Binder variants against ribosomal protein uL29

A phenylalanine stood out from a helix of the target, large ribosomal subunit protein uL29, with another a turn away and charged and polar side chains around them. The binder was a 94-residue minibinder that faced this site with its first and second helices and the loop between them.

Target sequence: MAVGISPGELRELTDEELIERLRESKEELFNLRFQMATGQLNNNRRLRTVRHEIARVYTVLRERELGLASGPGGANGEES

Starting binder: MSSKNEKKSEEEERKKMLKELFVEILKELLAGEISPEEVASIVKKNAKNVKDEEIKELVKEFLDILNEYQDGKIDKAEYRKKMLELIEKIRSSQ

Folding the sequences together gives this model.
């Protein structure tokens, strides 16, 4: 698997950074799908990596929404 | 790699993929999952690689609707109606 950000690394991001990363990843996913459909991209390895990153970001955000974890901008802000 | 004959079939599949992708983007836009600014950026960036004239016309129609909405020339109800009509047009062309 080509390396994206691990769940541990994602937990170092603030909610704002995670939301922005989510938006950026969704944009990249659509760009990659367009590139495949226009013949500009012939393999889907990056596409799978981006999908995986989106899922990981959702998982971290959901954990924070449910109170199962705290972000660095919340109770534990000494991690940057 | 595919043979020359299969490349012709692959081009037809790619056109179908583009139409389905347009429908998906339009649905996500209407659902509020992606902003009009993000969609416009995605479509404009990738439209320069589109060779098929039918797809080029779909791109133009799509961007025209977005521009009218962003310029305040149509309200959300008209914008939504036009995008749903575009989705139906695309599905009917397949």
């Amino acid at each position: 698997m080509a390396v994206g950000i691990s769940p541990g690394e994602l937990r170092e991001l603030t909610d704002e950074e995670l939301i922005e990363r989510l938006r950026e990843s969704k944009e990249e996913l659509f760009n990659l799908r367009f590139q495949m459909a226009t013949g500009q991209l012939n393999n889907n390895r990056r596409l799978r990596t981006v999908r995986h990153e989106i899922a990981r970001v959702y998982t971290v955000l959901r954990e924070r929404e449910l109170g199962l974890a705290s972000g660095p901008g919340g109770a534990n802000g000494e991690e940057s | 790699m595919s043979s020359k004959n299969e490349k012709k079939s692959e081009e037809e599949e790619r056109k179908k993929m583009l139409k389905e992708l347009f429908v998906e983007i339009l649905k996500e836009l209407l659902a509020g999952e992606i902003s009009p600014e993000e969609v416009a950026s995605i479509v404009k960036k990738n439209a320069k690689n589109v060779k098929d004239e039918e797809i080029k016309e779909l791109v133009k129609e799509f961007l025209d609707i977005l521009n009218e909405y962003q310029d305040g020339k149509i309200d959300k109800a008209e914008y939504r109606k036009k995008m749903l009509e575009l989705i139906e047009k695309i599905r009917s062309s397949q």

Binder L18, L21, I25 and I42 lay against the target's rings, F30 and F34, while binder E24, E33 and E38 formed salt bridges with target R33, K26 and R23. All structures here, and every gain, loss or tie, came from computation rather than measurement. Each variant was compared with the baseline, the best design up to that point.

Variant 1. Swapping L to M at position 18 and E to L at position 33 was computed to be neutral. Binder M18 covered target F34 and A37 as leucine had. Binder L33 gave up the salt bridge to target K26, suggesting that this pairing was dispensable. The baseline stayed.

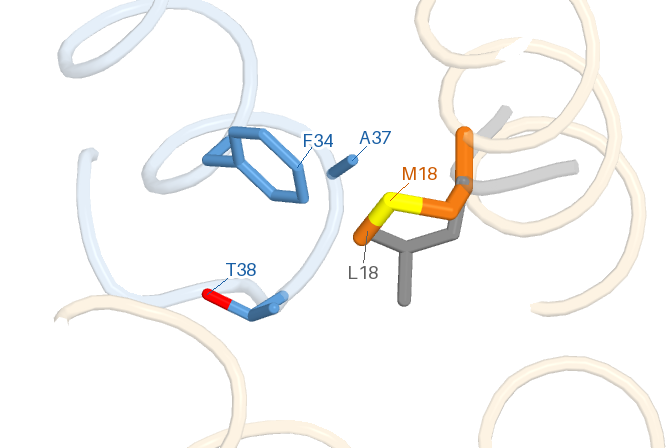
L to M at position 18 beside target F34, A37 and T38, with the old side chain gray, the new one orange and target residues blue. These views use one predicted model apiece and draw its polar contacts as dashes; the text counts only contacts that most of the models share.

Variant 2. M to R at position 17 made the design less likely to bind, by the model. Methionine on the binder's first helix had rested against target A37; with arginine, no reliable complex emerged. A charged group may have been a poor partner for alanine's methyl.

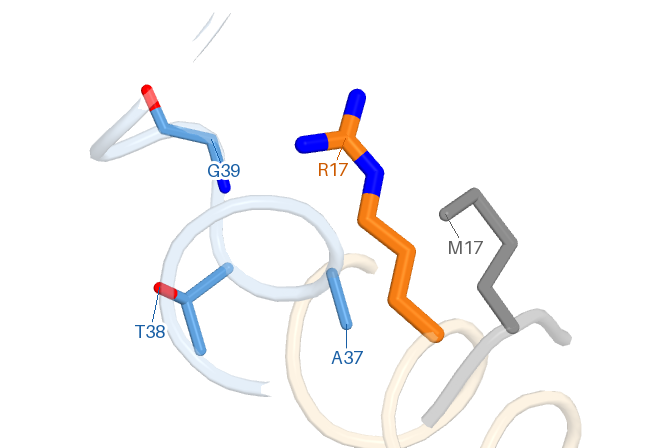
M to R at position 17, near target A37, T38 and G39.

Variant 3. R to K at position 14 was expected neither to help nor to hurt. Arginine had reached target A37 and G39, whereas lysine touched only A37. Either long, positive side chain apparently served at this edge, and the swap was not kept.

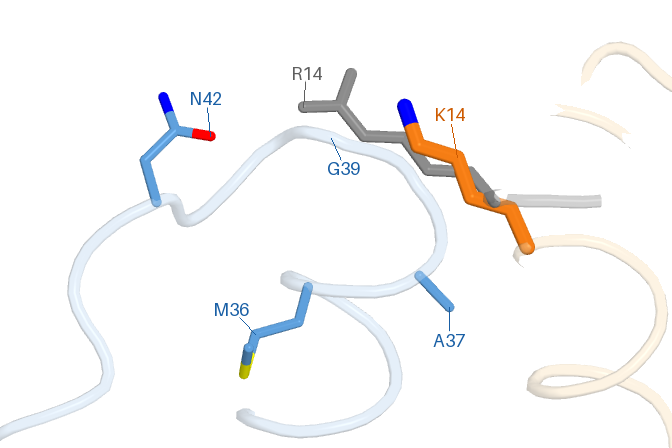
R to K at position 14, with target M36, A37, G39 and N42.

Variant 4. L to F at position 21 was computed to be unfavorable. The binder's leucine had fitted among target F30, R33 and F34, and the variant could not be placed with confidence. A rigid ring probably needed more room than those neighbors allowed.

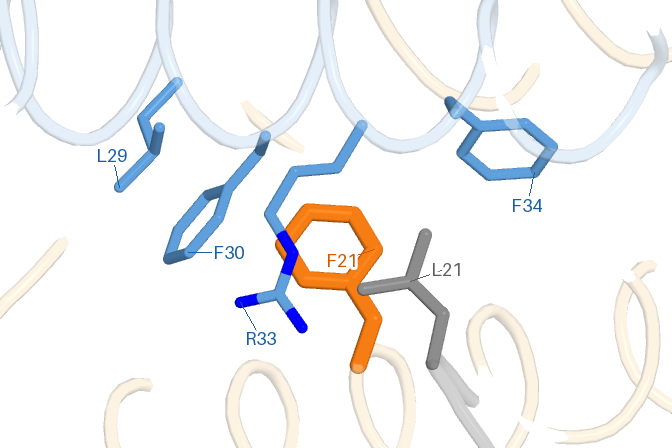
L to F at position 21, among target L29, F30, R33 and F34.

Variant 5. With K to Q at position 7 and N to G at position 49, the design was far more likely to bind, by the model. Position 7 had no lasting target contact either way. Binder N49 had leaned on target T38 and Q40, which glycine only grazed. Binder I34 gained contact with target E27, binder S35 made a backbone hydrogen bond to it, and binder V43 reached target F30, although binder M17, E28 and I42 lost some packing. Trimming position 49 may have let the second helix settle differently, but neither swap was tested alone. Both entered the baseline.

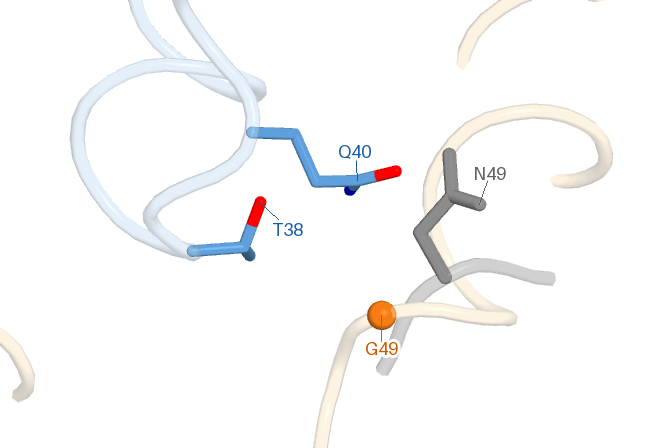
N to G at position 49, next to target T38 and Q40.

Variant 6. V to I at position 43, together with N to F at position 46, was expected to hurt badly. Binder V43 had touched target F30 and F34; isoleucine kept only F34. Binder F46 lay against target F34 and T38 but could not replace asparagine's hydrogen bonds to target N31 and Q35. Lost polar pairing or added bulk on the second helix could have been responsible.

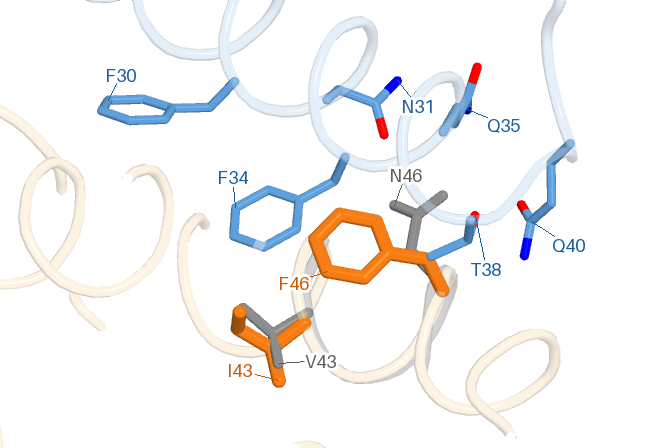
N to F at position 46 and V to I at position 43, with target F30, N31, F34, Q35, T38 and Q40.

Variant 7. The pairing of L to E at position 18 with E to T at position 38 was computed to be unfavorable. Binder E18 kept target A37 but lost F34, while the new threonine still touched target E27. The binder shifted, its L21 leaving the rings for target M36 and A37. A carboxylate beside an aromatic face was a plausible, unisolated cause.

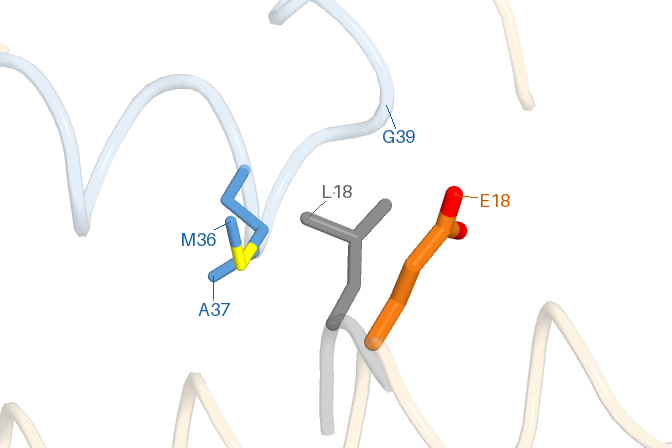
L to E at position 18 near target M36, A37 and G39, with the old binder laid onto the new pose.

Variant 8. E to F at position 33 plus V to A at position 39 left the design much less likely to bind, by the model. Binder E33 had paired with target K26, and binder V39 had touched target F30; now no dependable arrangement was found. Since variant 1 had tolerated losing that salt bridge, suspicion fell on the new ring or the shortened valine.

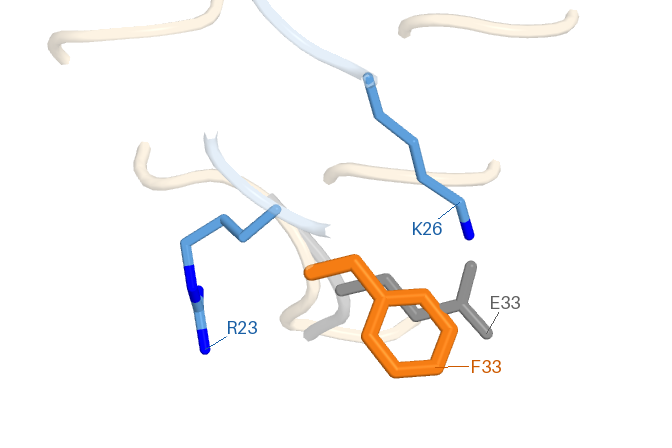
E to F at position 33 near target R23 and K26, with the variant laid onto the earlier design's pose.

Variant 9. V to A at position 43 was computed to be strongly unfavorable. Valine had spanned target F30 and F34, but alanine reached only F34. The binder moved, with its L18 and L21 sliding toward target G39, M36 and A37. Valine's branches seemed to hold the binder in register over the rings.

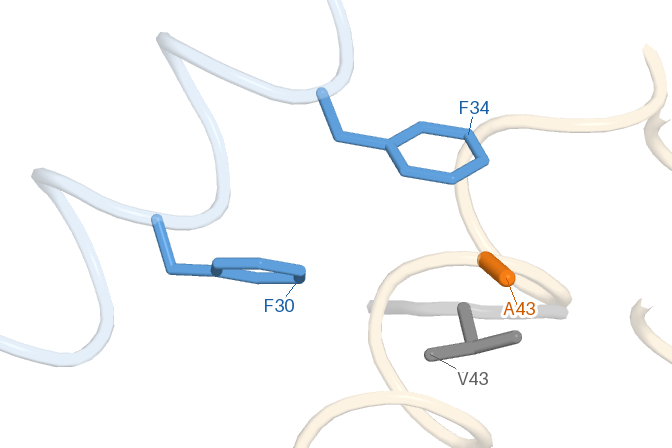
V to A at position 43, facing target F30 and F34.

Variant 10. Little change was expected from E to D at position 33 with E to Q at position 38. Binder D33 preserved the salt bridge to target K26, and binder Q38 lay against target E27 as glutamate had. Removing a negative charge beside E27 brought no evident gain in this combination, so the baseline stood.

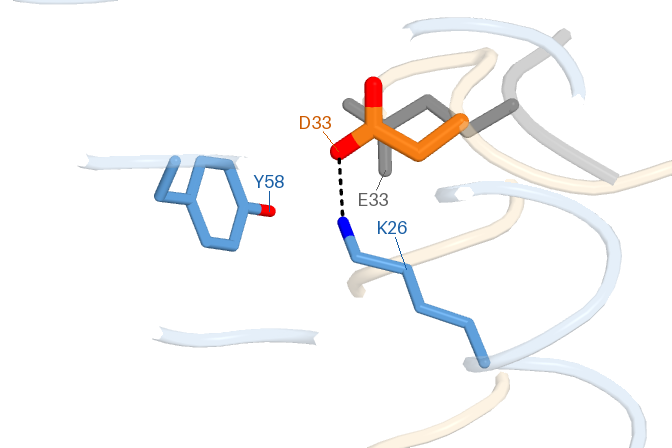
E to D at position 33, with target K26 and Y58.

Variant 11. V to R at position 50 was expected to hurt severely. This valine, in the loop after the binder's second helix, had packed against target F34. Arginine yielded no trustworthy complex, perhaps because a long, charged chain could not fill a compact nonpolar space.

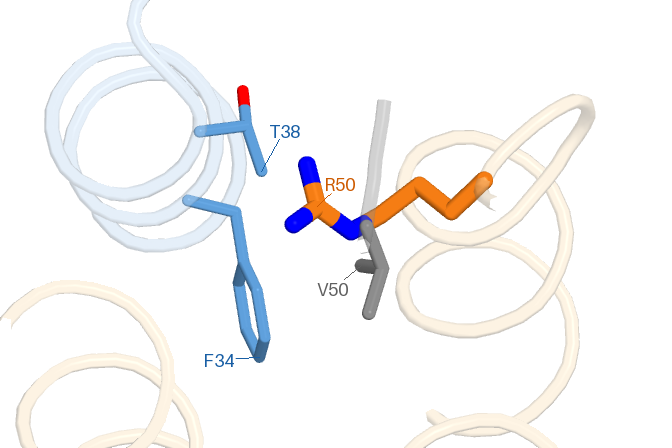
V to R at position 50, near target F34 and T38.

Variant 12. After F to L at position 22, the design was far less likely to bind, by the model. Binder F22 had met target F34, which leucine scarcely reached. Binder V43 also lost target F30, and binder V50 lost F34. The larger ring may have both covered F34 and braced its neighbors.

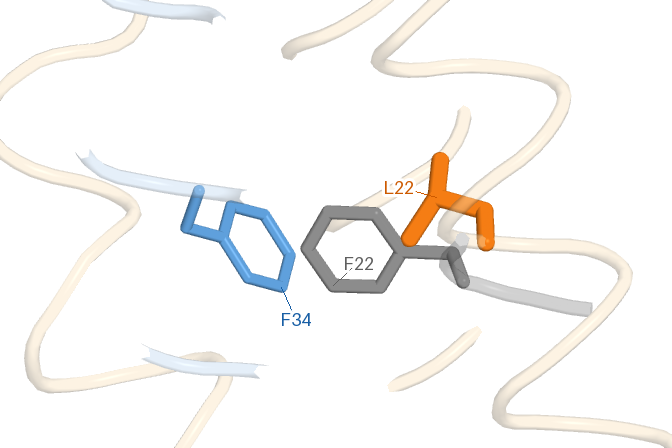
F to L at position 22, opposite target F34.

Variant 13. I to W at position 25 and I to Q at position 42 were together computed to be highly unfavorable. Both binder isoleucines had touched target F30, with I42 also meeting target E27 and N31. The model could not position this variant reliably. Extra bulk, added polarity or both may have spoiled the fit around F30.

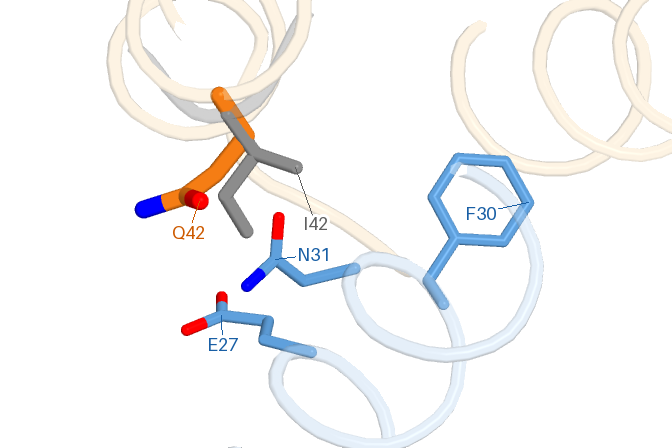
I to Q at position 42, with target E27, F30 and N31.

Variant 14. I to R at position 25, combined with E to D at position 33, was expected to hurt greatly. The baseline's contacts from these positions, to target F30 and K26 respectively, gave way to an uncertain placement. Aspartate had been tolerated in variant 10, making arginine against the F30 ring the likelier cause.

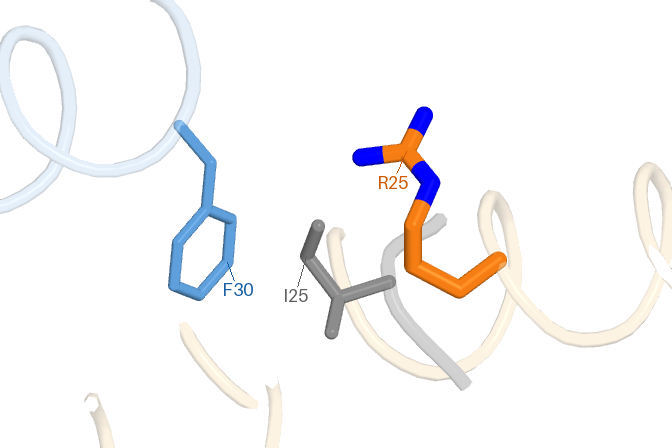
I to R at position 25, beside target F30.

Variant 15. I to V at position 34 made the design more likely to bind, by the model. This binder loop residue touched target K26 and E27 before and after, and binder M17 regained target A37. The contacts did not clearly explain the gain, though a smaller side chain may have seated more easily. The swap joined the baseline.

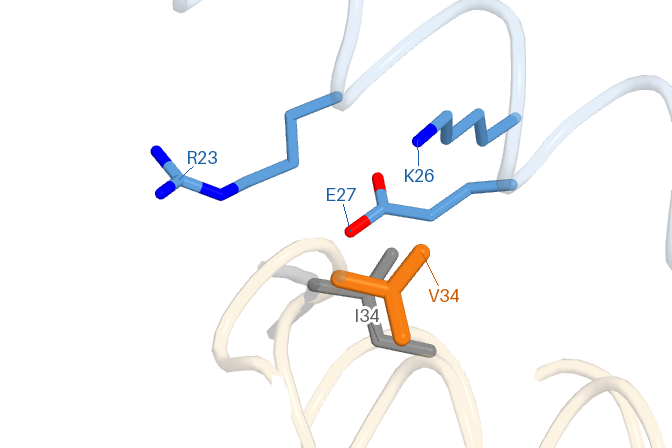
I to V at position 34, near target R23, K26 and E27.

Variant 16. K to T at position 45 was computed to make little difference. Binder K45 had hydrogen-bonded to target N31, whereas threonine made no persistent contact. That bond apparently contributed little, possibly because water could replace it. Lysine was retained.

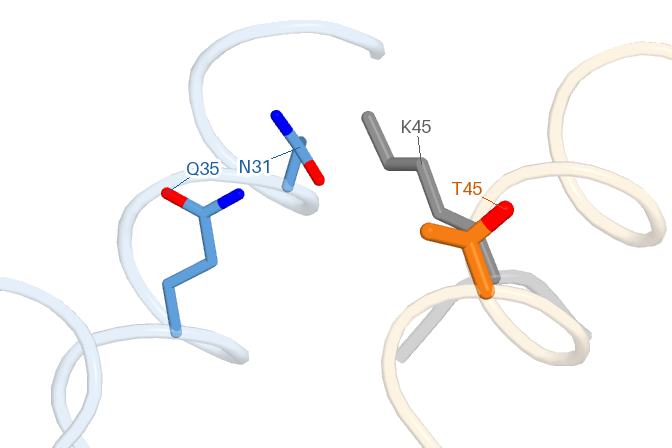
K to T at position 45, with target N31 and Q35.

Variant 17. On its own, V to A at position 39 was computed to be very unfavorable. Binder V39 only brushed target F30 in this baseline, yet alanine left no convincing complex. So slight a contact could not explain the loss; valine may have supported the binder's own fold. This swap could also have accounted for variant 8.

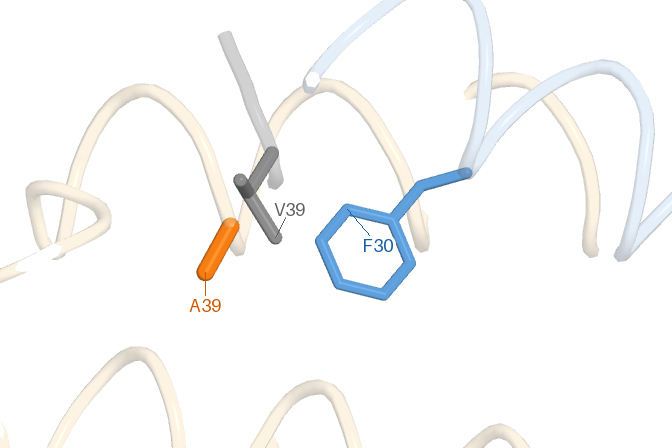
V to A at position 39, near target F30.

Variant 18. With I to L at position 25 and V to I at position 50, the design was much less likely to bind, by the model. Binder L25 touched target F34 as well as F30, but binder I50 left F34 and only skimmed target T38. Binder V34 and S35 lost target E27, and binder V43 lost F30. A restored salt bridge from binder E38 to target R23 did not compensate. Shape seemed to matter even among similar nonpolar residues, though the swaps were not separated.

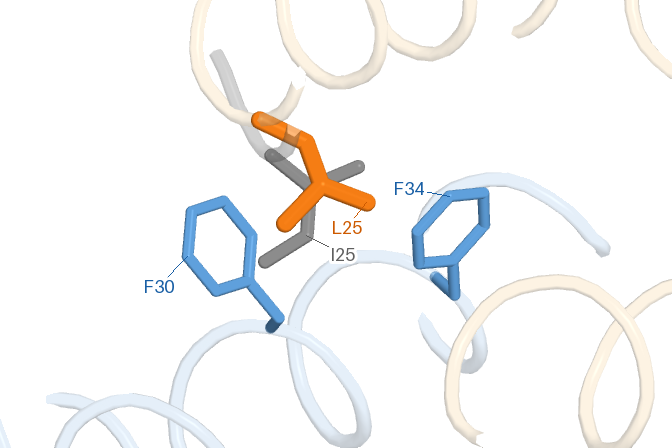
I to L at position 25, against target F30 and F34.

Variant 15 was the best overall, carrying K to Q at position 7, I to V at position 34 and N to G at position 49. Its modelled interface was confident, and it was predicted to be far more likely to bind than the start.

Final binder: MSSKNEQKSEEEERKKMLKELFVEILKELLAGEVSPEEVASIVKKNAKGVKDEEIKELVKEFLDILNEYQDGKIDKAEYRKKMLELIEKIRSSQ

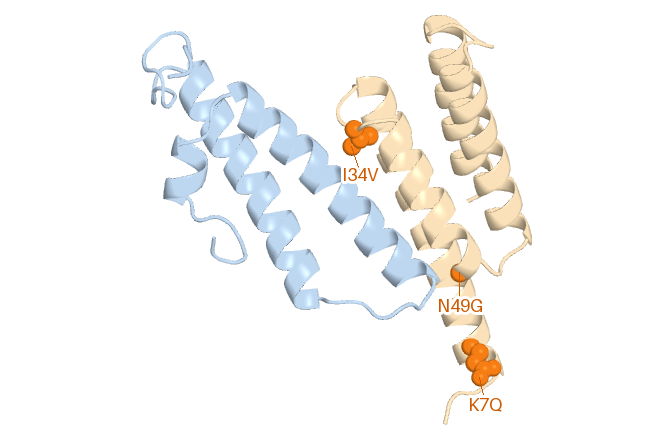
The final complex, with the target pale blue, the binder pale orange and side chains that differ from the start as orange spheres.

For this target, the predictions favored closely fitted nonpolar side chains around F30 and F34: binder L or M at 18, F at 22, I at 25 and 42, and V at 43 and 50, supported by L21 and V39. They favored valine at binder position 34, beside the backbone hydrogen bond from binder S35 to target E27, and designs with N46 paired to target N31 and glycine at 49. Evidence for positions 18, 25, 42, 46 and 49 came only from combined swaps. Binder positions 14, 33, 38 and 45 tolerated some variation. The predictions argued against charge at binder positions 17, 18, 25 and 50, a ring at 21, and shrinking 22, 39 or 43.